# Side-chain swaps in a minibinder against an N-acetyltransferase

The starting design was a 79-residue minibinder set against an N-acetyltransferase from Hyphomicrobiales.

Starting design: MRYRRRPSPRARRKGRAILRDLRRALKKNPAVRSVTYSEGFFAVRMKRSARGLDPERRREAYALIREMQKEFDDFAARQ

Target, possibly one domain of the full protein: MHARTIHAENCHLDWLLAHDRHAPEQWIRRCLSLGEYIIAELEGEPAGLLRFSWFWGTIPFMDLIMVLPDRRRSGIGTALFRHWEAAMRDAGATLLMTSSQADEAEPQAWHRRNGFRDAGSVSFGHLQPVAEVFLVKDLR

The predicted pose of the binder on its target:
């Protein structure tokens, strides 16, 4: 059984509102309207999401990749990432970016397996005591 | 793949209580196949036969999941 990945459409809105855990509703609606969500489906039912944005208008930034807990370790995250990477290449991107907290070893290892490299850290002070590590992937 | 944060023991108990309430409430919803909970994350699975034919029931289920997820997140943040 293999996941199908697609750019999200209006029919996915209610699922996104329920499962994109930390984004405000206005932001979710905005990202959907701009084609900035990819959905992974198993047998026609959503099982994961990738939300992205355009840093500086030119650098695709992976804001969130999430696979439902009971669907993990089935290749869905990799399928979402591969779809996104291909779409961003087709759109002319030559660099991808993402980030994670410095103490989140598993997400960082996953990003590195997908070809990302550390590109610096930012401290957000009181908003996030742990530094945010930014990572990039060269698409050339 | 997103890294999951582990809830405290009190937050885990709250999560299980919310799961029981969600299952009870959504048992009445004919579009819902199941509700799951893992490490602070609630999700709903829909019956295949309900897709496209019962949008109000699907919308109701997703709205309840969103509400209860927020309740859990607020509780966990205070721990």
């Amino acid at each position: 059984m293999h996941a199908r990945t697609i750019h999200a459409e209006n029919c996915h809105l209610d699922w996104l509102l329920a499962h994109d855990r930390h984004a405000p509703e206005q932001w979710i609606r905005r990202c959907l309207s701009l084609g900035e969500y990819i959905i992974a489906e198993l047998e026609g039912e959503p099982a994961g999401l990738l939300r992205f944005s355009w840093f500086w208008g030119t650098i695709p930034f992976m804001d969130l990749i999430m696979v439902l807990p009971d669907r993990r370790r089935s290749g869905i995250g990799t399928a979402l990432f591969r779809h996104w990477e291909a779409a961003m290449r087709d759109a002319g991107a030559t660099l991808l970016m993402t980030s994670s907290q410095a103490d989140e070893a598993e997400p960082q290892a996953w990003h590195r397996r997908n070809g990302f490299r550390d590109a610096g850290s930012v401290s957000f002070g009181h908003l996030q005591p742990v530094a945010e590590v930014f990572l990039v992937k060269d698409l050339r | 793949m997103r890294y999951r944060r582990r809830p405290s023991p009190r937050a885990r108990r709250k999560g299980r209580a919310i799961l029981r309430d969600l299952r009870r409430a959504l048992k009445k919803n004919p579009a819902v196949r199941s509700v799951t909970y893992s490490e602070g994350f609630f999700a709903v699975r829909m019956k295949r036969s309900a897709r496209g034919l019962d949008p109000e029931r699907r919308r109701e289920a997703y709205a309840l999941i969103r509400e209860m997820q927020k309740e859990f997140d607020d509780f966990a943040a205070r721990q």

The binder's second strand lay against the target, with Phe41 among the target's His19, Arg21, Met66, Leu68 and Pro69. Its second helix ran along the target from Asp14 to Glu25, forming salt bridges through binder Arg59, Arg66 and Asp73. Its N-terminal loop reached the target's Gln101, Glu104 and Pro107.

Every structure and every effect on binding described here came from computation, not experiment. Each candidate was made from the best design so far, the parent, and compared with it. Swaps always refer to the binder.

## R45E, R66A and D73G

Binder Arg45, on the second strand, paired with the target's Asp70. On the second helix, Arg66 paired with target Glu25 and Asp73 with target Arg21. The candidate ranked far lower and could not be placed reliably. Removing these salt bridges and putting an acid beside the target's acids probably both hurt.

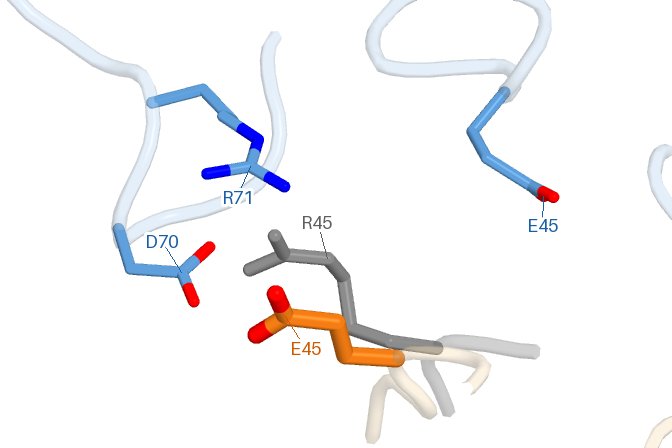
R45E near target Glu45, Asp70 and Arg71, with the old side chain gray, the new one orange and the target's residues blue. The close-ups each come from a single predicted structure, whose polar contacts are dashed; the text goes by what most predictions agree on, which may be fewer bonds.

## F41G and F42S

Binder Phe41 sat in the target patch around Met66 and Leu68, while its strand neighbor Phe42 only grazed target His19. This was a poorer predicted binder, with an uncertain pose. Glycine leaves nothing to cover that patch, and losing both rings may have loosened the strand.

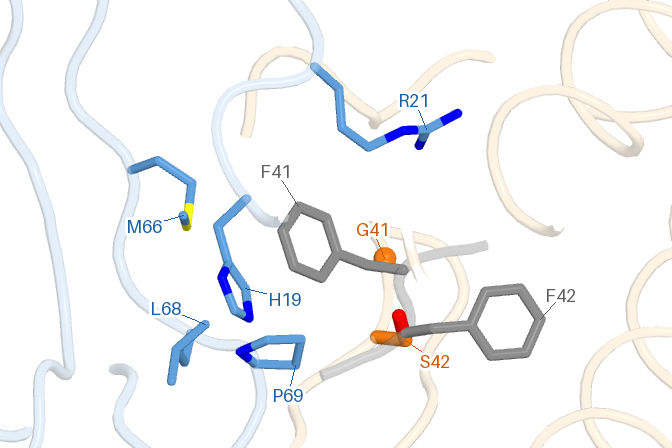
F41G and F42S with target His19, Arg21, Met66, Leu68 and Pro69.

## Y3K, R45M and I65T

Binder Tyr3 rested on the target's Glu104 and Pro107, Arg45 paired with target Asp70, and helical Ile65 brushed target Ala18 and His19. The swaps were predicted to impair binding. No dependable pose emerged, so the lost ring and lost charge were only plausible causes.

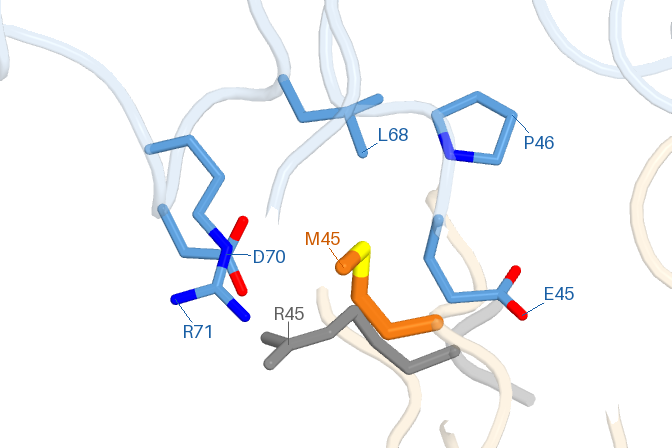
R45M near target Glu45, Asp70 and Arg71.

## P7Y and M46F

Binder Pro7, in the N-terminal loop, had no lasting contact, and Met46 hydrogen-bonded through its backbone to the target's Glu45. The candidate ranked higher and became the parent. Phe46 kept that bond, and Tyr7 just reached target Arg21. Binder Tyr3 now lay against that arginine and bonded to the target backbone at His19 and Arg21. A better-seated loop may have outweighed some packing lost elsewhere.

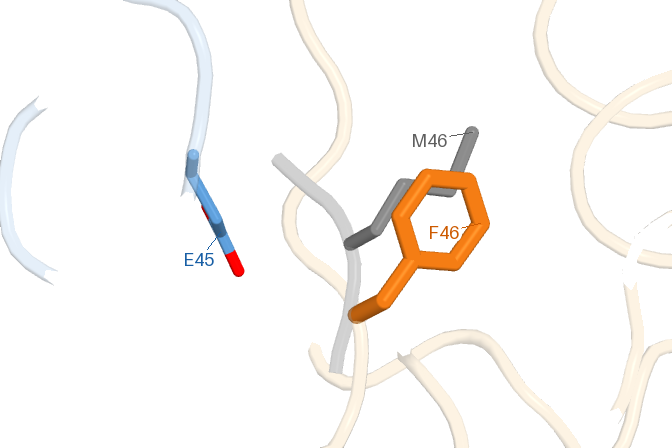
M46F beside target Glu45.

## R2Q, F46G and R66Q

Binder Arg2 touched the target's His22, Gln101 and Glu104, Phe46 made the backbone bond to target Glu45, and Arg66 paired with target Glu25. The result ranked far worse, and its placement was unresolved. Glutamine cannot form a salt bridge, and glycine may have made the strand too flexible.

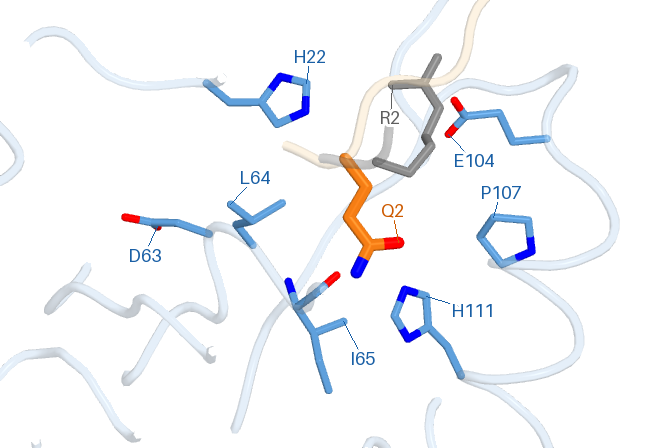
R2Q with surrounding target residues, including His22, Glu104 and Pro107.

## R2Y, R51M and Y62F

Binder Arg2 lay against the target's Gln101 and Glu104, loop residue Arg51 bonded to the backbone of target Glu43, and helical Tyr62 covered target Asp14 and Trp15. This was a much poorer predicted binder. Tyr2 only skimmed target Ile65, Met51 lost contact, and Tyr3 lost its bonds to the target backbone. Phe62 touched more of the target than tyrosine had, suggesting that the damage lay mainly in the loops.

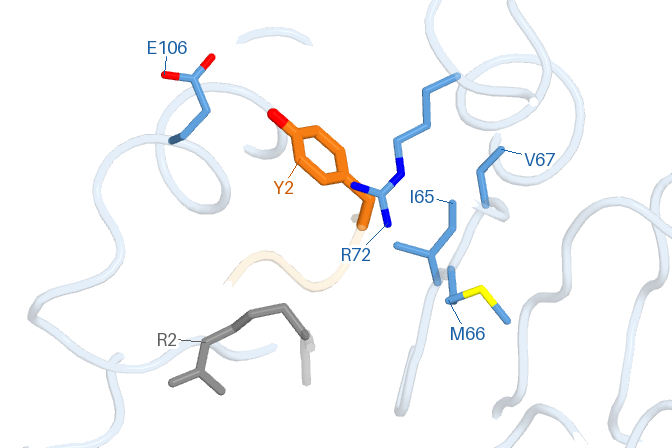
R2Y near target Ile65, Met66 and Arg72, with the old binder laid onto the new pose.

## R45H and F46Y

Binder Arg45 paired with the target's Asp70, close to the like charge of target Arg71, and Phe46 bonded to target Glu45. The candidate ranked lower. His45 hydrogen-bonded to all three, but Tyr46 lost the backbone bond and Arg51 let go of target Glu43. The new hydrogen bonds apparently did not replace the salt bridge and backbone contacts.

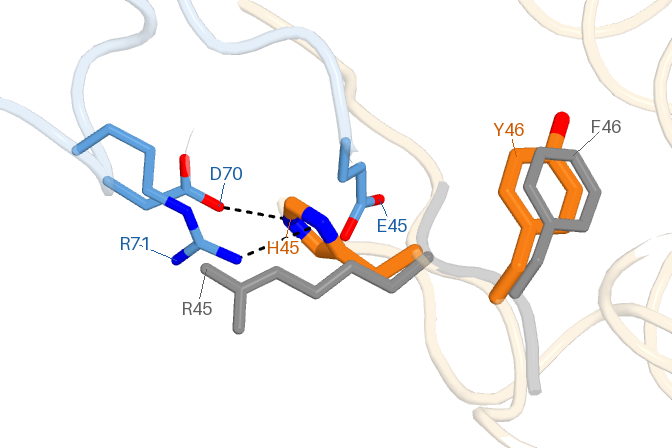
R45H and F46Y with target Glu45, Asp70 and Arg71.

## R45K and Y62F

Binder Arg45 held the target's Asp70, and Tyr62 lay on target Asp14 and Trp15. Though conservative, the swaps were predicted to impair binding. Lys45 kept the salt bridge and Phe62 added target Ala18, while Phe46 lost its backbone bond. These small shifts did not clearly explain the drop.

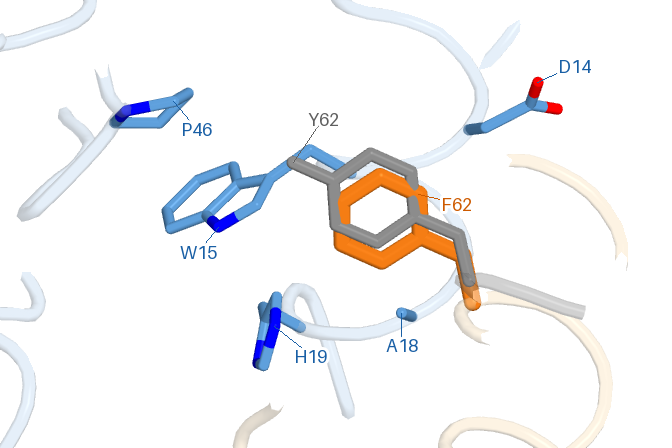
Y62F with target Asp14, Trp15, Ala18 and His19.

## T36Y and R66L

Binder Thr36, on the first strand, grazed the target's Asp70. Arg66 lay along target Leu17 and Ala18 and paired with Glu25. The candidate ranked far lower. Tyr36 gained a hydrogen bond to Asp70, and Leu66 kept the packing but lost the salt bridge. That loss, along with binder Tyr3 leaving target Arg21, probably outweighed the gain.

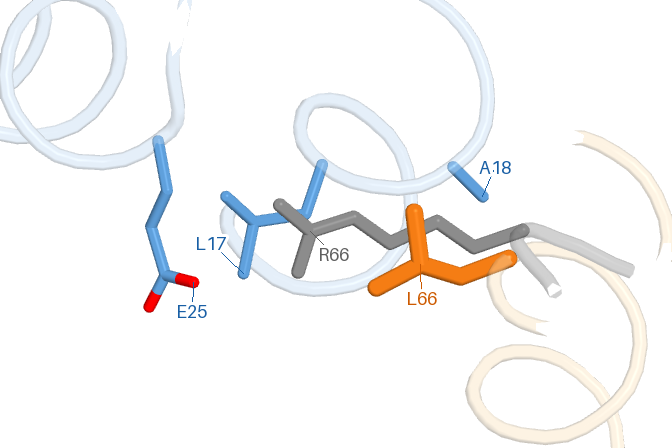
R66L with target Leu17, Ala18 and Glu25.

## M1R and F41M

Binder Met1 made only glancing contacts around the target's Asp63, Ser99 and Glu132, and Phe41 rested on target Arg21, Met66 and Pro69. This was a better predicted binder and became the parent. Arg1 paired with target Glu132, hydrogen-bonded to Gln128, and made backbone bonds with Met62, Asp63, Ile65, Thr98 and Ser99. Met41 kept the ring's contacts and added target Leu68. Anchoring the terminus in an acidic site seemed the likelier benefit, though neither swap was tried alone.

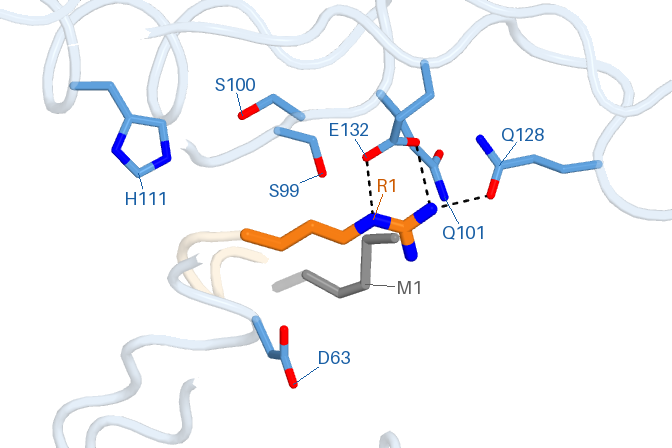
M1R with target Asp63, Ser99, Gln128 and Glu132.

## E39W and Y62H

Binder Glu39, in the loop between the strands, touched the target's Pro69 and paired with Arg72. Tyr62 covered target Asp14 and Trp15. The swaps were predicted to impair binding severely. Both new residues kept the packing, but the salt bridge went, and binder Arg1 lost its bonds to target Thr98 and Ser99. The missing acid may have mattered, and histidine may have been too polar beside Trp15.

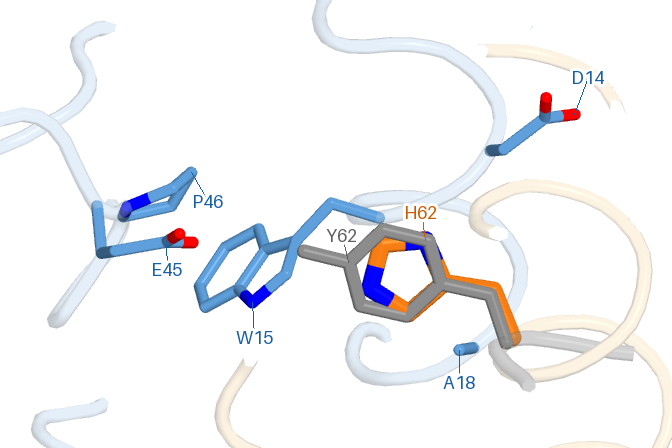
Y62H with target Asp14, Trp15 and Ala18.

## R4P, R5S and R48K

Among the binder's loop residues, Arg4 paired with the target's Glu106, Arg5 brushed target His22, and Arg48 paired with target Glu43. The candidate ranked worse. None of the replacements held a contact, and binder Arg1 lost several backbone bonds. Besides the lost salt bridges, proline may have bent the terminus out of position.

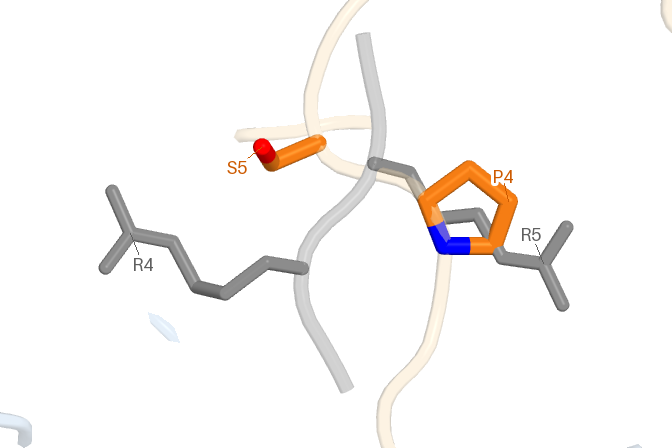
R4P and R5S, with the old binder laid onto the new pose and no target residue close enough to draw.

## R58G and Y62K

On the binder's second helix, Arg58 paired with the target's Glu45 and Tyr62 lay on target Asp14 and Trp15. The candidate ranked far lower, with no trustworthy pose. Glycine removed a charged partner and tends to destabilize helices, while lysine probably covered Trp15 poorly.

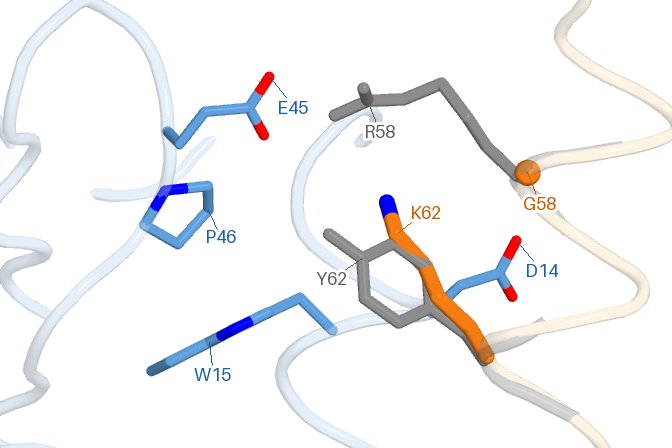
Y62K and R58G near target Asp14, Trp15 and Glu45, with the variant laid onto the earlier design's pose.

## S38A and R45A

Binder Ser38, on the first strand, skimmed the target's Pro69, and Arg45 paired with target Asp70. This was a poorer predicted binder. Ala38 settled against Pro69, but Ala45 reached nothing. The lost salt bridge was the likeliest cause, although removing the arginine also relieved its proximity to target Arg71.

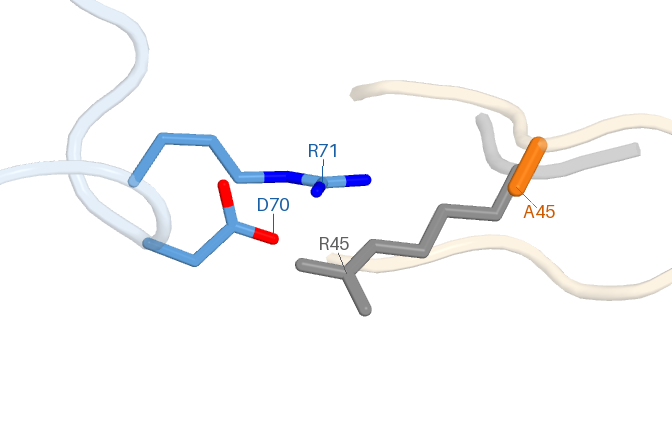
R45A with target Asp70 and Arg71.

## R58T and R66L

Binder Arg58 and Arg66 paired with the target's Glu45 and Glu25, respectively. Replacing both was predicted to impair binding greatly. Thr58 made no lasting contact, and Leu66 touched only target Ala18. The helix probably depended on long, positive side chains to reach these acids.

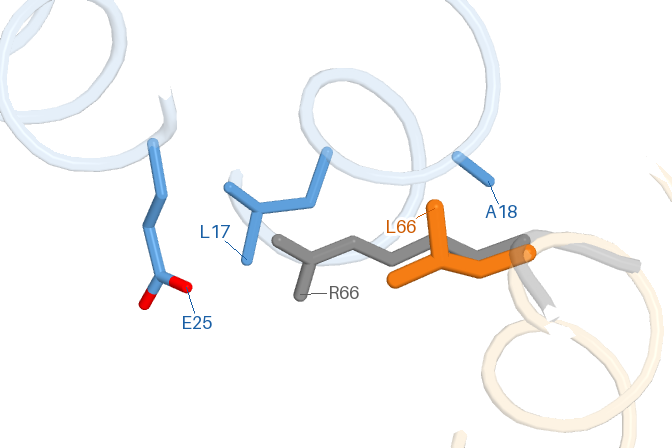
R66L beside target Leu17, Ala18 and Glu25.

## M41L and Q69I

Binder Met41 touched the target's Arg21, Met66, Leu68 and Pro69, and helical Gln69 also lay on Arg21. The candidate ranked far worse. Leu41 lost Leu68, Ile69 added target Ala18, and binder Tyr3 and Tyr7 both lost hydrogen bonds to Arg21. The branched side chains may have disturbed the arrangement around that arginine.

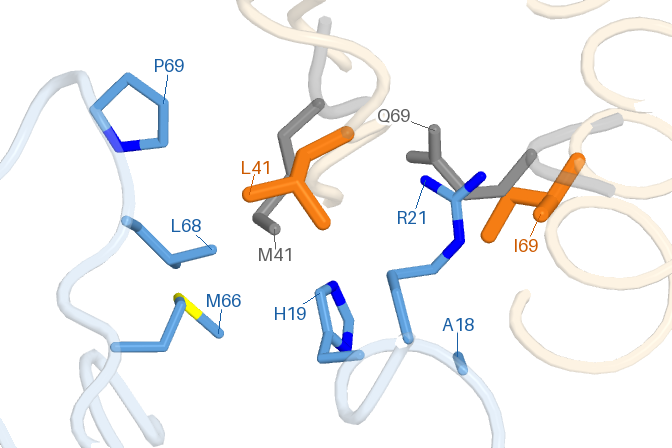
M41L and Q69I with target Ala18, Arg21, Met66, Leu68 and Pro69.

## A43W, R48K and Y62L

Binder Ala43, on the second strand, touched the target's Leu68, Arg48 paired with target Glu43, and Tyr62 covered target Asp14 and Trp15. The candidate ranked higher and became the parent. Trp43 spread across target Leu68, Pro69 and Asp70, while Lys48 and Leu62 preserved their predecessors' contacts. Binder Tyr3 regained its bonds to the target backbone, though Arg1 lost some. The broad indole ring was a plausible source of the gain.

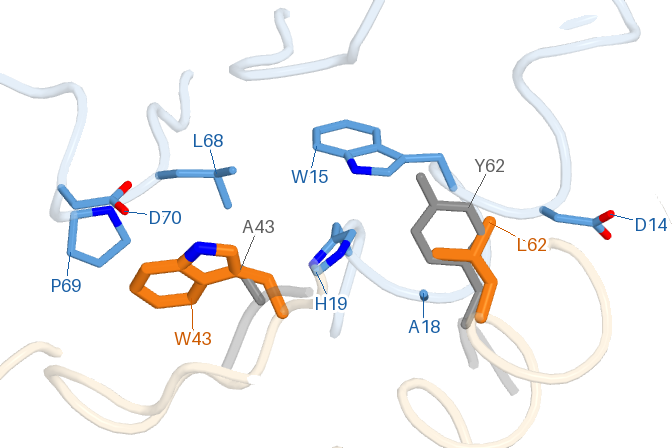
Y62L and A43W with target Asp14, Trp15, Leu68, Pro69 and Asp70.

## R5T and W43V

Binder Arg5 lay against the target's Arg72 despite their like charges, and Trp43 spanned target Leu68 to Asp70. The candidate ranked lower. Thr5 hardly reached Arg72, Val43 kept only Leu68, and binder Tyr7 lost its bond to target Arg21. The smaller footprint supported a role for tryptophan without isolating it.

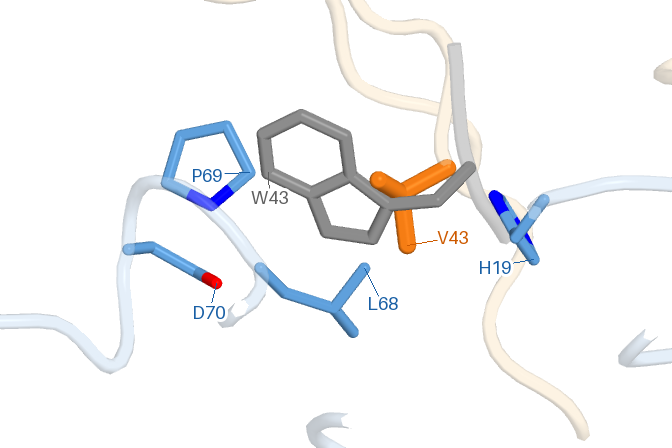
W43V with target His19, Leu68, Pro69 and Asp70.

## What the target favored

The best design carried M1R, P7Y, F41M, A43W, M46F, R48K and Y62L. It ranked far higher than the start, and its interface was predicted with confidence.

Final design: RRYRRRYSPRARRKGRAILRDLRRALKKNPAVRSVTYSEGMFWVRFKKSARGLDPERRREALALIREMQKEFDDFAARQ

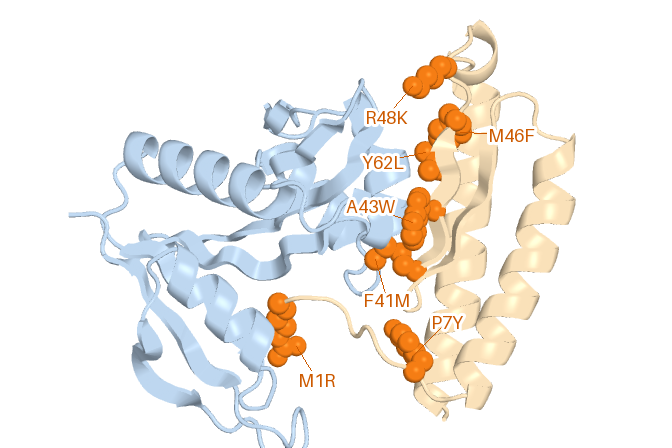
The final complex, with the target pale blue, the binder pale orange and side chains that differ from the start as orange spheres.

Because swaps always came in groups, preferences at single positions remained inferences. The predictions favored long, positive side chains facing the target's acids: binder Arg1 at Glu132, Arg45 at Asp70, Arg58 at Glu45 and Arg66 at Glu25. Every candidate that replaced Arg66 or Arg58 ranked far lower, and all that replaced Arg45 also fell, even with lysine. Lysine was tolerated at binder position 48.

The target's Met66, Leu68 and Pro69 favored nonpolar cover, supplied by flexible methionine at binder position 41 and broad tryptophan at 43. At binder position 62, leucine sufficed against target Trp15. Target Arg21 gathered binder Tyr3, Tyr7, Gln69 and Asp73, a mix of hydrogen bonding, packing and opposite charge, while binder Glu39 met target Arg72.

The predictions argued against trading these salt bridges for packing, placing glycine in the contacting strand or helix, putting histidine or lysine at binder position 62, or unseating the binder's N-terminal loop.